# Substitutions in a minibinder against 8-oxo-dGTP diphosphatase

Target, 8-oxo-dGTP diphosphatase: MSDSSSSPRPRRPLARPGFDPATQPWVLANDSLPAVPTRLLTPESLRGTLSQPSTWTLELSRDTDLRYPGREGAPVPAAVLIPLVTRDNGVSIMLTQRAAHLHDHAGQISFPGGRIELSDSTPEAAALREAQEETGLPSSYVEVLGSMPPYLTATGFSIIPVVSLVRPGFDLAPDAFEVAEVFEVPLSFLMDPANHRLYEARLEDGRVRQYYGMPYGKHFIWGATAGMLRNLYHLLRHGFEPR

Starting binder: MKFTLEQVKEALEELKESNEGFSEIVIDELIESFEEYEGEEFDKEDLKQFASYHSQESDSAFGAYDVIDEIIAEM

The predicted pose of the binder on its target:
Amino acid sequence: MSDSSSSPRPRRPLARPGFDPATQPWVLANDSLPAVPTRLLTPESLRGTLSQPSTWTLELSRDTDLRYPGREGAPVPAAVLIPLVTRDNGVSIMLTQRAAHLHDHAGQISFPGGRIELSDSTPEAAALREAQEETGLPSSYVEVLGSMPPYLTATGFSIIPVVSLVRPGFDLAPDAFEVAEVFEVPLSFLMDPANHRLYEARLEDGRVRQYYGMPYGKHFIWGATAGMLRNLYHLLRHGFEPR
Amino acid sequence: MKFTLEQVKEALEELKESNEGFSEIVIDELIESFEEYEGEEFDKEDLKQFASYHSQESDSAFGAYDVIDEIIAEM
């Protein structure tokens, strides 16, 4: 057998995406679900809710078809910081977009975070360390409010979301090799299920993926990040406040 | 500096066996992706492109970059 080509083919991208999460069919995930009222999105209300959360319904990842049944080992412990920045015009959430090494694809949007290392005394410490490493956000600006239950990813992570308030006036220094952009989205936008889309992708091999997506301008927030934001929505819509 | 498929796979398998808190799922998926390019050599930027594509298809943004950064440091 002879190869008629005298040189290797041009590099093909790693598993050229056979799936673009932003272009899949979707429905609104707002069935009888109201936006969180703005009075529950103030720093004072957020502190109250996170200190004594009411009963709320945790949504597990819907993207479970990617897990491998029978694979050994516990999920890898991880933590993310959900940084709620207090701005004059309302609370926002700080997010990062990873640097992409591919011309046609923007990097994924996520909270700052990563694996919990042996040197981390708590998941909260890991979230703060990762936020400072990735964005330069000093921990002196961060008030931890509480943690949400772990979010299990299809890639074998158990992510503890650490909800925090962030005092304005910080200067960021993003790690330009890992982070293409740090940006903010109004908390009220993300806590309004009119902006929550439930996507369904049918893969060529017959598998089905379901995931939330929350488009905001040029940014597409989806997957585990959107799933954690959806759970934050449920937590905050059940916020403690006597009527 | 360039690495062969065999070098990359060996580093990934060693990392999987190290039990240093990396996701075996991510490592296995990366190995499968590199296997599509048998006979090729990879520089550091190529390895990062594999992490980028994996991240874009996965439901989570971290994992693949951590793995690739670690094997680059070890190779």

All structures and binding effects here were predicted by computation, and none was measured experimentally.

## Round 1: Arginine in place of Lys48, glycine in place of Asp59

Benchmarked against the starting binder, this double substitution ranked higher for predicted binding. In helix 3, Arg48 kept lysine's packing on target His101 and also reached Phe177. In the following loop, Gly59 gave up contacts with target Thr153 and Ala154 but kept a backbone hydrogen bond to Ala224.

Glycine also removed a negative charge near target Asp63, which may have eased repulsion, although neither substitution was tried alone. The pair became part of the parent sequence.

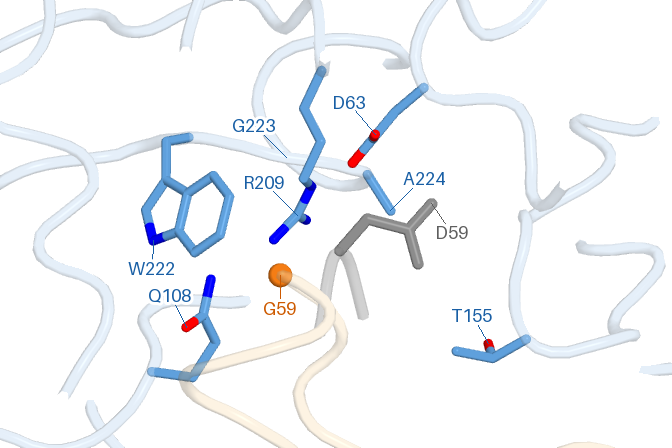
Glycine in place of Asp59 near target Asp63 and Ala224, with the old side chain gray, the new residue orange and target residues blue. Only one of the repeated predictions is pictured each time, with dashes for its possible hydrogen bonds; a bond that most other predictions lack is treated as absent in the text.

## Round 2: Glutamate in place of Gln49

The outcome of glutamate in place of Gln49 was no real change in predicted binding. This helix 3 residue still packed against target His101, but lost its hydrogen bond to that residue's backbone and its contact with Leu102. Those interactions apparently mattered little at this position. The parent sequence stayed as it was.

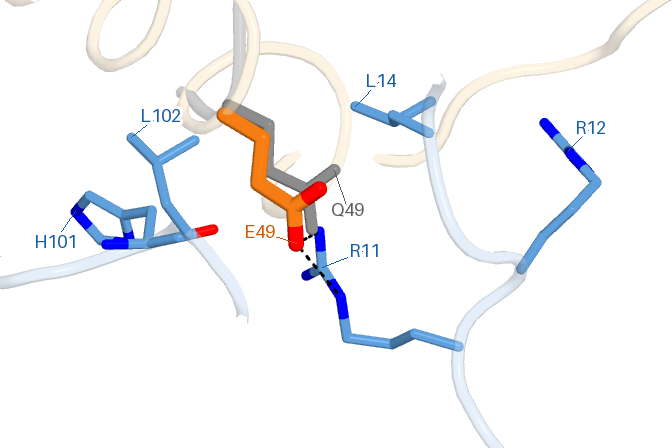
Glutamate in place of Gln49, with target His101 and Leu102.

## Round 3: Alanine in place of Ile25

Binding was modelled for alanine in place of Ile25, which hurt it badly. From helix 2, isoleucine had rested against target Arg71 and Thr155, whereas alanine made no lasting contact. Binder Asp28 also lost its salt bridge to target Arg71. A methyl group was probably too short to span the gap, and Ile25 stayed.

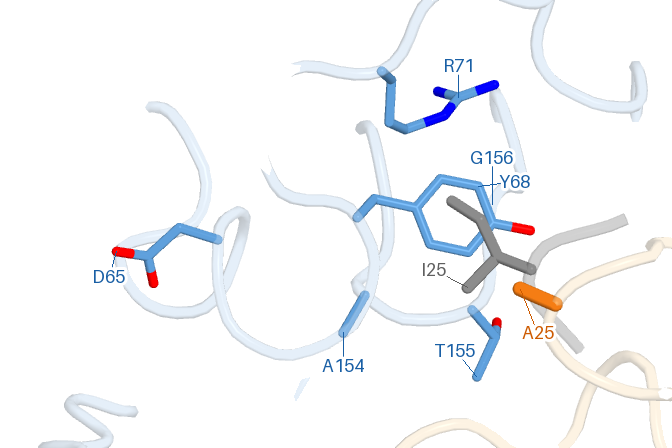
Alanine in place of Ile25, with target Arg71 and Thr155.

## Round 4: Methionine in place of Ile25

For predicted binding, methionine in place of Ile25 was very harmful. It still reached target Arg71 and Thr155 and added Tyr68, while binder Tyr53 traded target Leu102 for Arg16. These contacts did not readily explain so large a loss. Taken with alanine, the result suggested that the site suited isoleucine's branched, less flexible shape, and methionine was dropped.

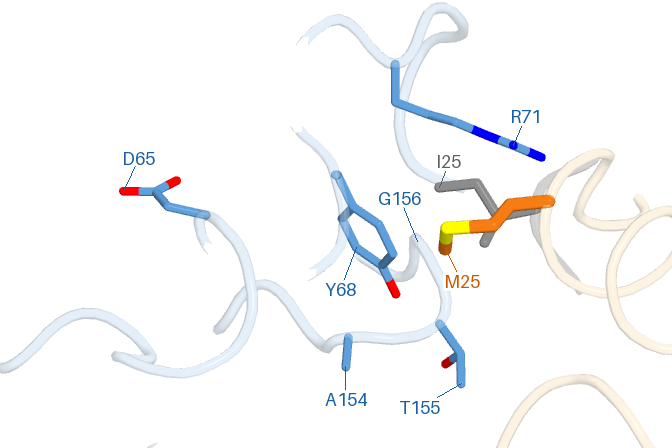
Methionine in place of Ile25, with target Tyr68, Arg71 and Thr155.

## Round 5: Valine in place of Asp66

With valine in place of Asp66, the binder was expected to bind far less tightly than the parent sequence. The helix 4 aspartate had formed a salt bridge with target Arg115. Valine lay against Arg115 and Phe157 but could not balance the arginine's charge, a likely reason for the loss. Binder Ile25 also lost contact with target Thr155. Asp66 was retained.

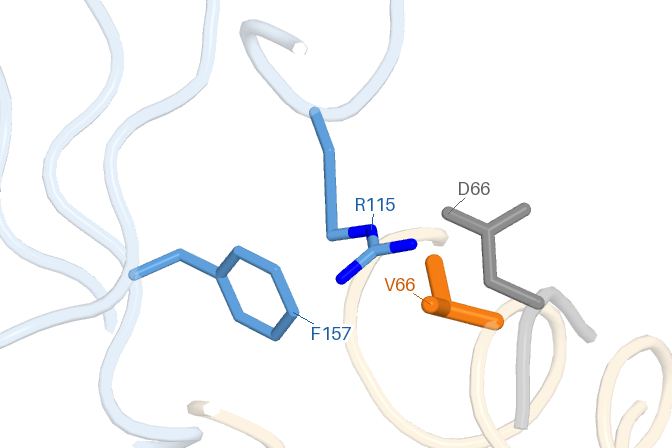
Valine in place of Asp66, with target Arg115 and Phe157.

## Round 6: Threonine in place of Ser58

Computed affinity with threonine in place of Ser58 turned out essentially unchanged. The helix 3 serine had only grazed target Asp63, Thr155, Arg209 and Trp222. Threonine, with its extra methyl group, settled against Thr155, but this brought no clear advantage and was not carried forward.

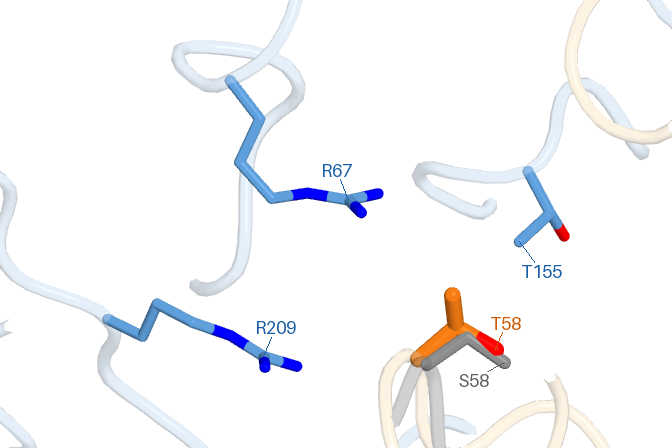
Threonine in place of Ser58, with target Thr155 and Arg209.

## Round 7: Tyrosine in place of Glu32

Compared with the parent sequence, the variant with tyrosine in place of Glu32 ranked about equally for predicted binding. Neither side chain made a stable target contact from this helix 2 position, which probably explained why such different chemistry was tolerated. Glu32 remained.

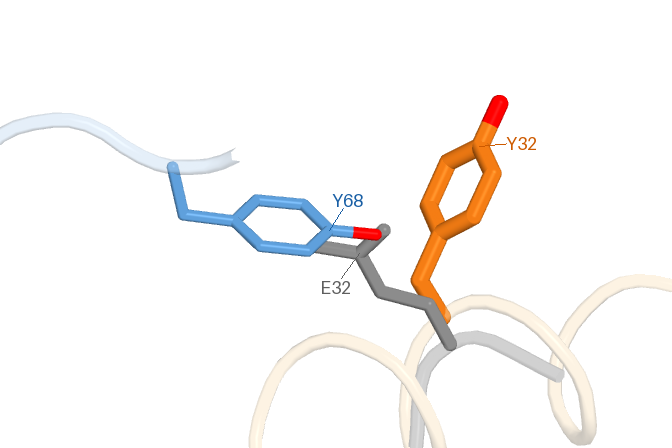
Tyrosine in place of Glu32, with target Tyr68.

## Round 8: Aspartate in place of Ser52

The outcome of aspartate in place of Ser52 was a gain in predicted binding. The helix 3 serine had hydrogen-bonded to the backbone of target His101 and packed against Leu102. Aspartate preserved both interactions and added Ala100, while binder Gln56 gained a hydrogen bond to target His105.

A slightly larger polar side chain seemed to fit this target loop more fully. Asp52 joined Arg48 and Gly59 in the parent sequence.

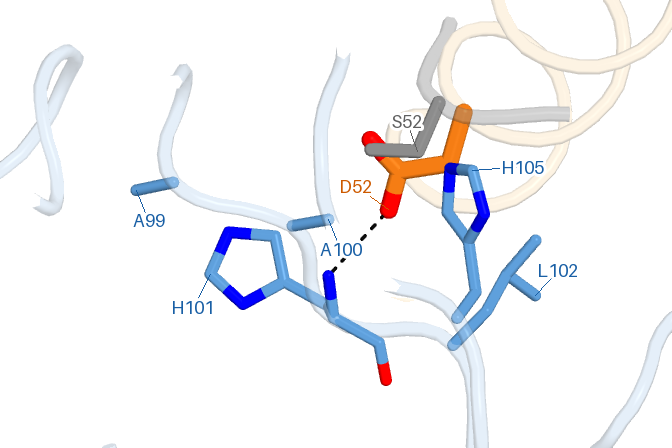
Aspartate in place of Ser52, with target Ala100, His101, Leu102 and His105.

## Round 9: Lysine in place of Phe62

Binding was computed for lysine in place of Phe62, which weakened it severely. The ring of this loop residue had sat in a largely nonpolar pocket of target Ala78, Gly113, Gly114, Phe157 and Ile159. Lysine instead formed salt bridges with target Glu130, Glu134 and Glu178, and the binder shifted on the target. The new charge pairs apparently could not replace the aromatic packing, so Phe62 stayed.

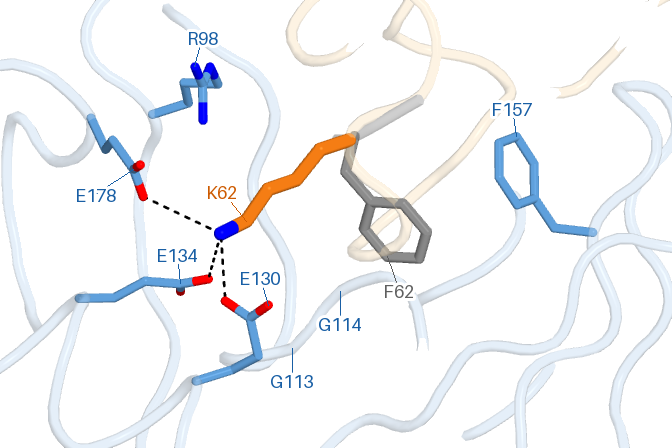
Lysine in place of Phe62, with target Glu130, Glu134, Phe157 and Glu178.

## Round 10: Leucine in place of Asp66

For modelled binding, leucine in place of Asp66 was strongly detrimental. Leucine touched target Phe157, but the salt bridge to Arg115 disappeared, as did the backbone hydrogen bond from binder Gly21 to that arginine. As with valine, nonpolar contact seemed a poor exchange for charge pairing, and the variant was set aside.

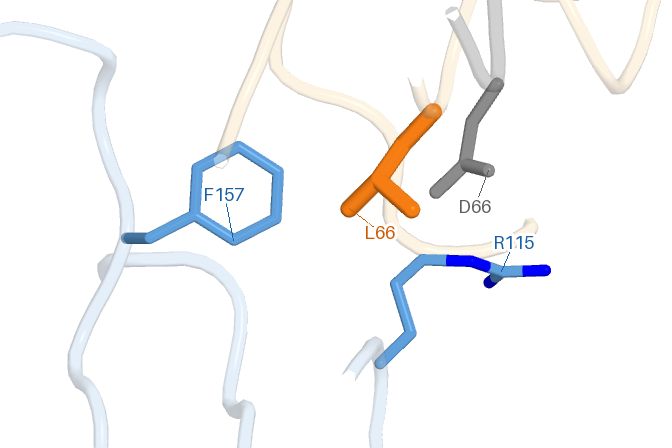
Leucine in place of Asp66, with target Arg115 and Phe157.

## Round 11: Valine in place of Phe50, leucine in place of His54

Following these helix 3 substitutions, the binder was predicted to bind much less tightly. Phe50 had packed against target Leu14, which the smaller valine scarcely reached. Leu54 lost histidine's faint contact with target Thr155. Reduced hydrophobic cover of Leu14 was a plausible cause, but the two effects could not be separated. Neither substitution was kept.

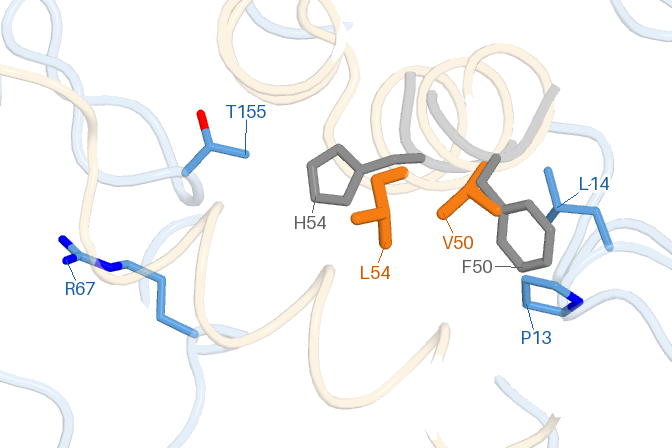
Valine in place of Phe50 and leucine in place of His54, with target Leu14 and Thr155.

## Round 12: Leucine in place of Phe50, serine in place of Asp52

Predicted affinity following this pair turned out lower. Leu50 maintained contact with target Leu14, but Ser52 no longer engaged Ala100, His101 or Leu102. Undoing the round 8 gain probably contributed, although a cost from leucine could not be excluded. The parent sequence was unchanged.

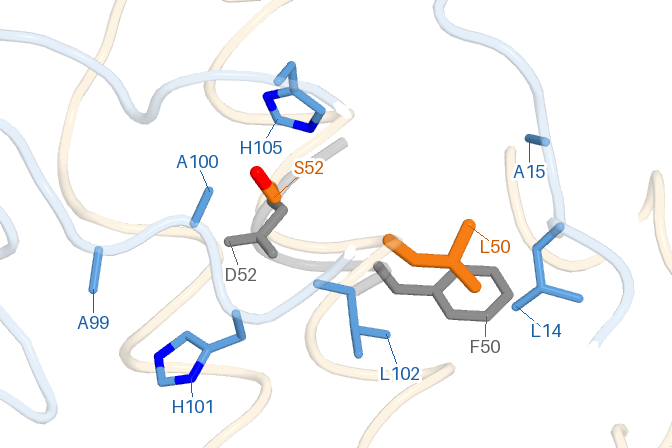
Leucine in place of Phe50 and serine in place of Asp52, with target Leu14, Ala100, His101 and Leu102.

## Round 13: Leucine in place of Glu40, phenylalanine in place of Asp66

Set against the parent sequence, this variant ranked far lower for predicted binding. Binder loop position 40 had no persistent target contact with either side chain. Phe66 packed against target Gly114, Arg115 and Phe157 at the expense of the salt bridge. The valine and leucine results at position 66 made that the likelier cause, though Leu40 may have contributed. Both substitutions were discarded.

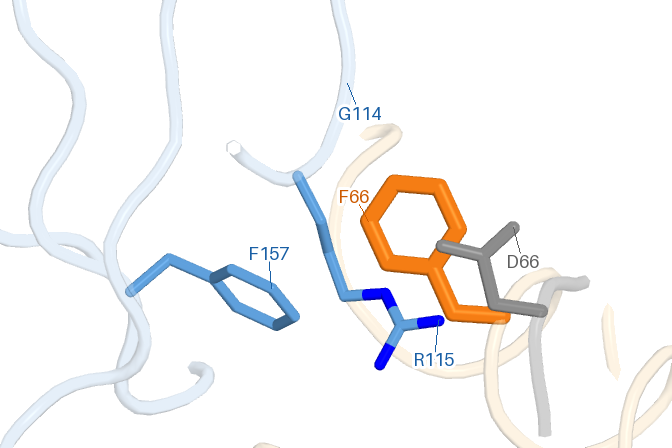
Phenylalanine in place of Asp66, with target Gly114, Arg115 and Phe157.

## Round 14: Alanine in place of Ser33, tryptophan in place of Asp46

The outcome of these substitutions was a large loss of predicted binding. In helix 2, Ala33 lost serine's glancing contacts with target Leu14 and Arg16. In helix 3, Trp46 exchanged a salt bridge to target Arg11 for packing on Leu14. Binder Glu36 also lost its salt bridge to target Arg16.

This arginine-rich stretch of the target seemed to prefer acidic partners, but neither substitution could be blamed alone, and neither was kept.

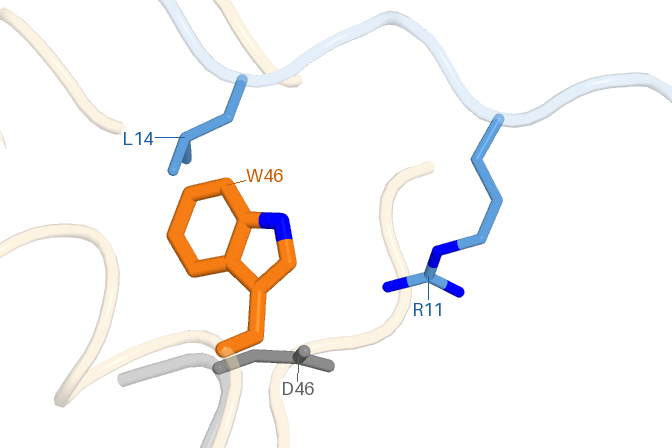
Tryptophan in place of Asp46, with target Arg11 and Leu14.

## Round 15: Aspartate in place of Gln56

Binding was modelled for aspartate in place of Gln56, which reduced it sharply. Both residues hydrogen-bonded to target His105 from helix 3, but only glutamine also packed against it. The shorter reach or added charge may have been responsible, although the contact change was modest for such a drop. Gln56 stayed.

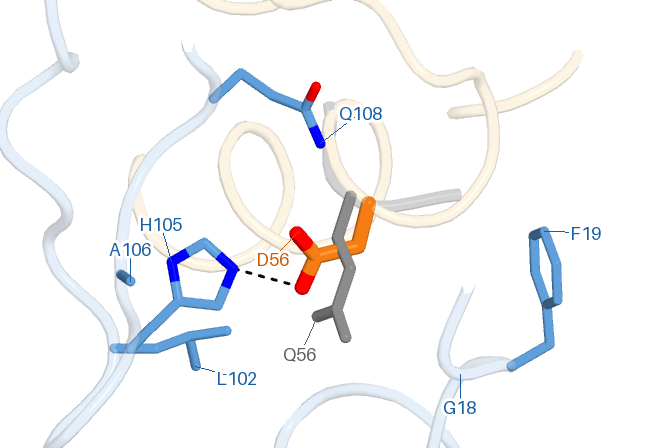
Aspartate in place of Gln56, with target His105 and Ala106.

## Round 16: Methionine in place of Asp52

For predicted binding, methionine in place of Asp52 was harmful. It preserved packing on target Ala100 and Leu102 but lost the hydrogen bond to the His101 backbone, and binder Gln56 let go of target His105. Together with serine, this suggested that the position benefited from combining packing with a polar interaction. Asp52 was retained.

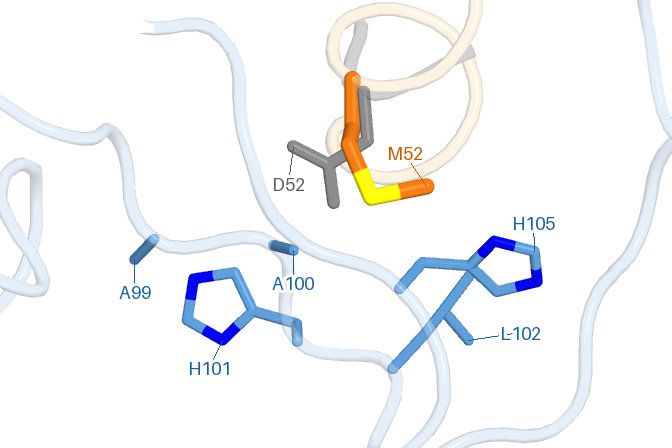
Methionine in place of Asp52, with target Ala100, His101, Leu102 and His105.

## The resulting design and what this target wanted

The best design came from round 8 and carried Arg48, Asp52 and Gly59. Its predicted binding was far better than the starting binder's, and its interface was modelled with confidence.

Final binder: MKFTLEQVKEALEELKESNEGFSEIVIDELIESFEEYEGEEFDKEDLRQFADYHSQESGSAFGAYDVIDEIIAEM

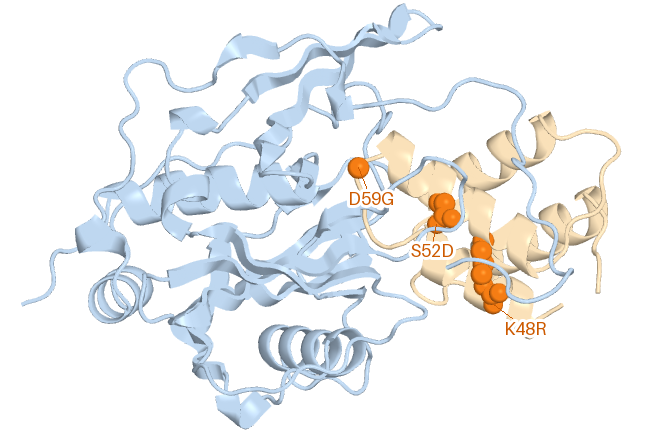
The whole final complex, with the target pale blue, the binder pale orange and side chains that differ from the start as orange spheres.

The predictions favored a binder with well-fitted hydrophobic anchors: aromatic Phe62 in the pocket by target Phe157 and Ile159, branched Ile25 against target Thr155, and probably a large nonpolar residue at position 50 over target Leu14. They also favored acids facing target arginines, most clearly Asp66 opposite Arg115 and, less certainly, Asp46 opposite Arg11.

Along the target loop from Ala100 to His105, the preferred binder residues were Asp52 and Gln56, which combined packing with hydrogen bonding. Arg48 and Gly59 were favored as a pair, while positions 32, 49 and 58 tolerated the substitutions tried.

The changes to avoid, as modelled, were a hydrophobic residue at binder position 66, lysine at 62, alanine or methionine at 25, aspartate at 56 and methionine at 52. Several of these made new contacts and still lowered predicted binding, so matching the shape and charge of each site appeared to matter more than adding contacts.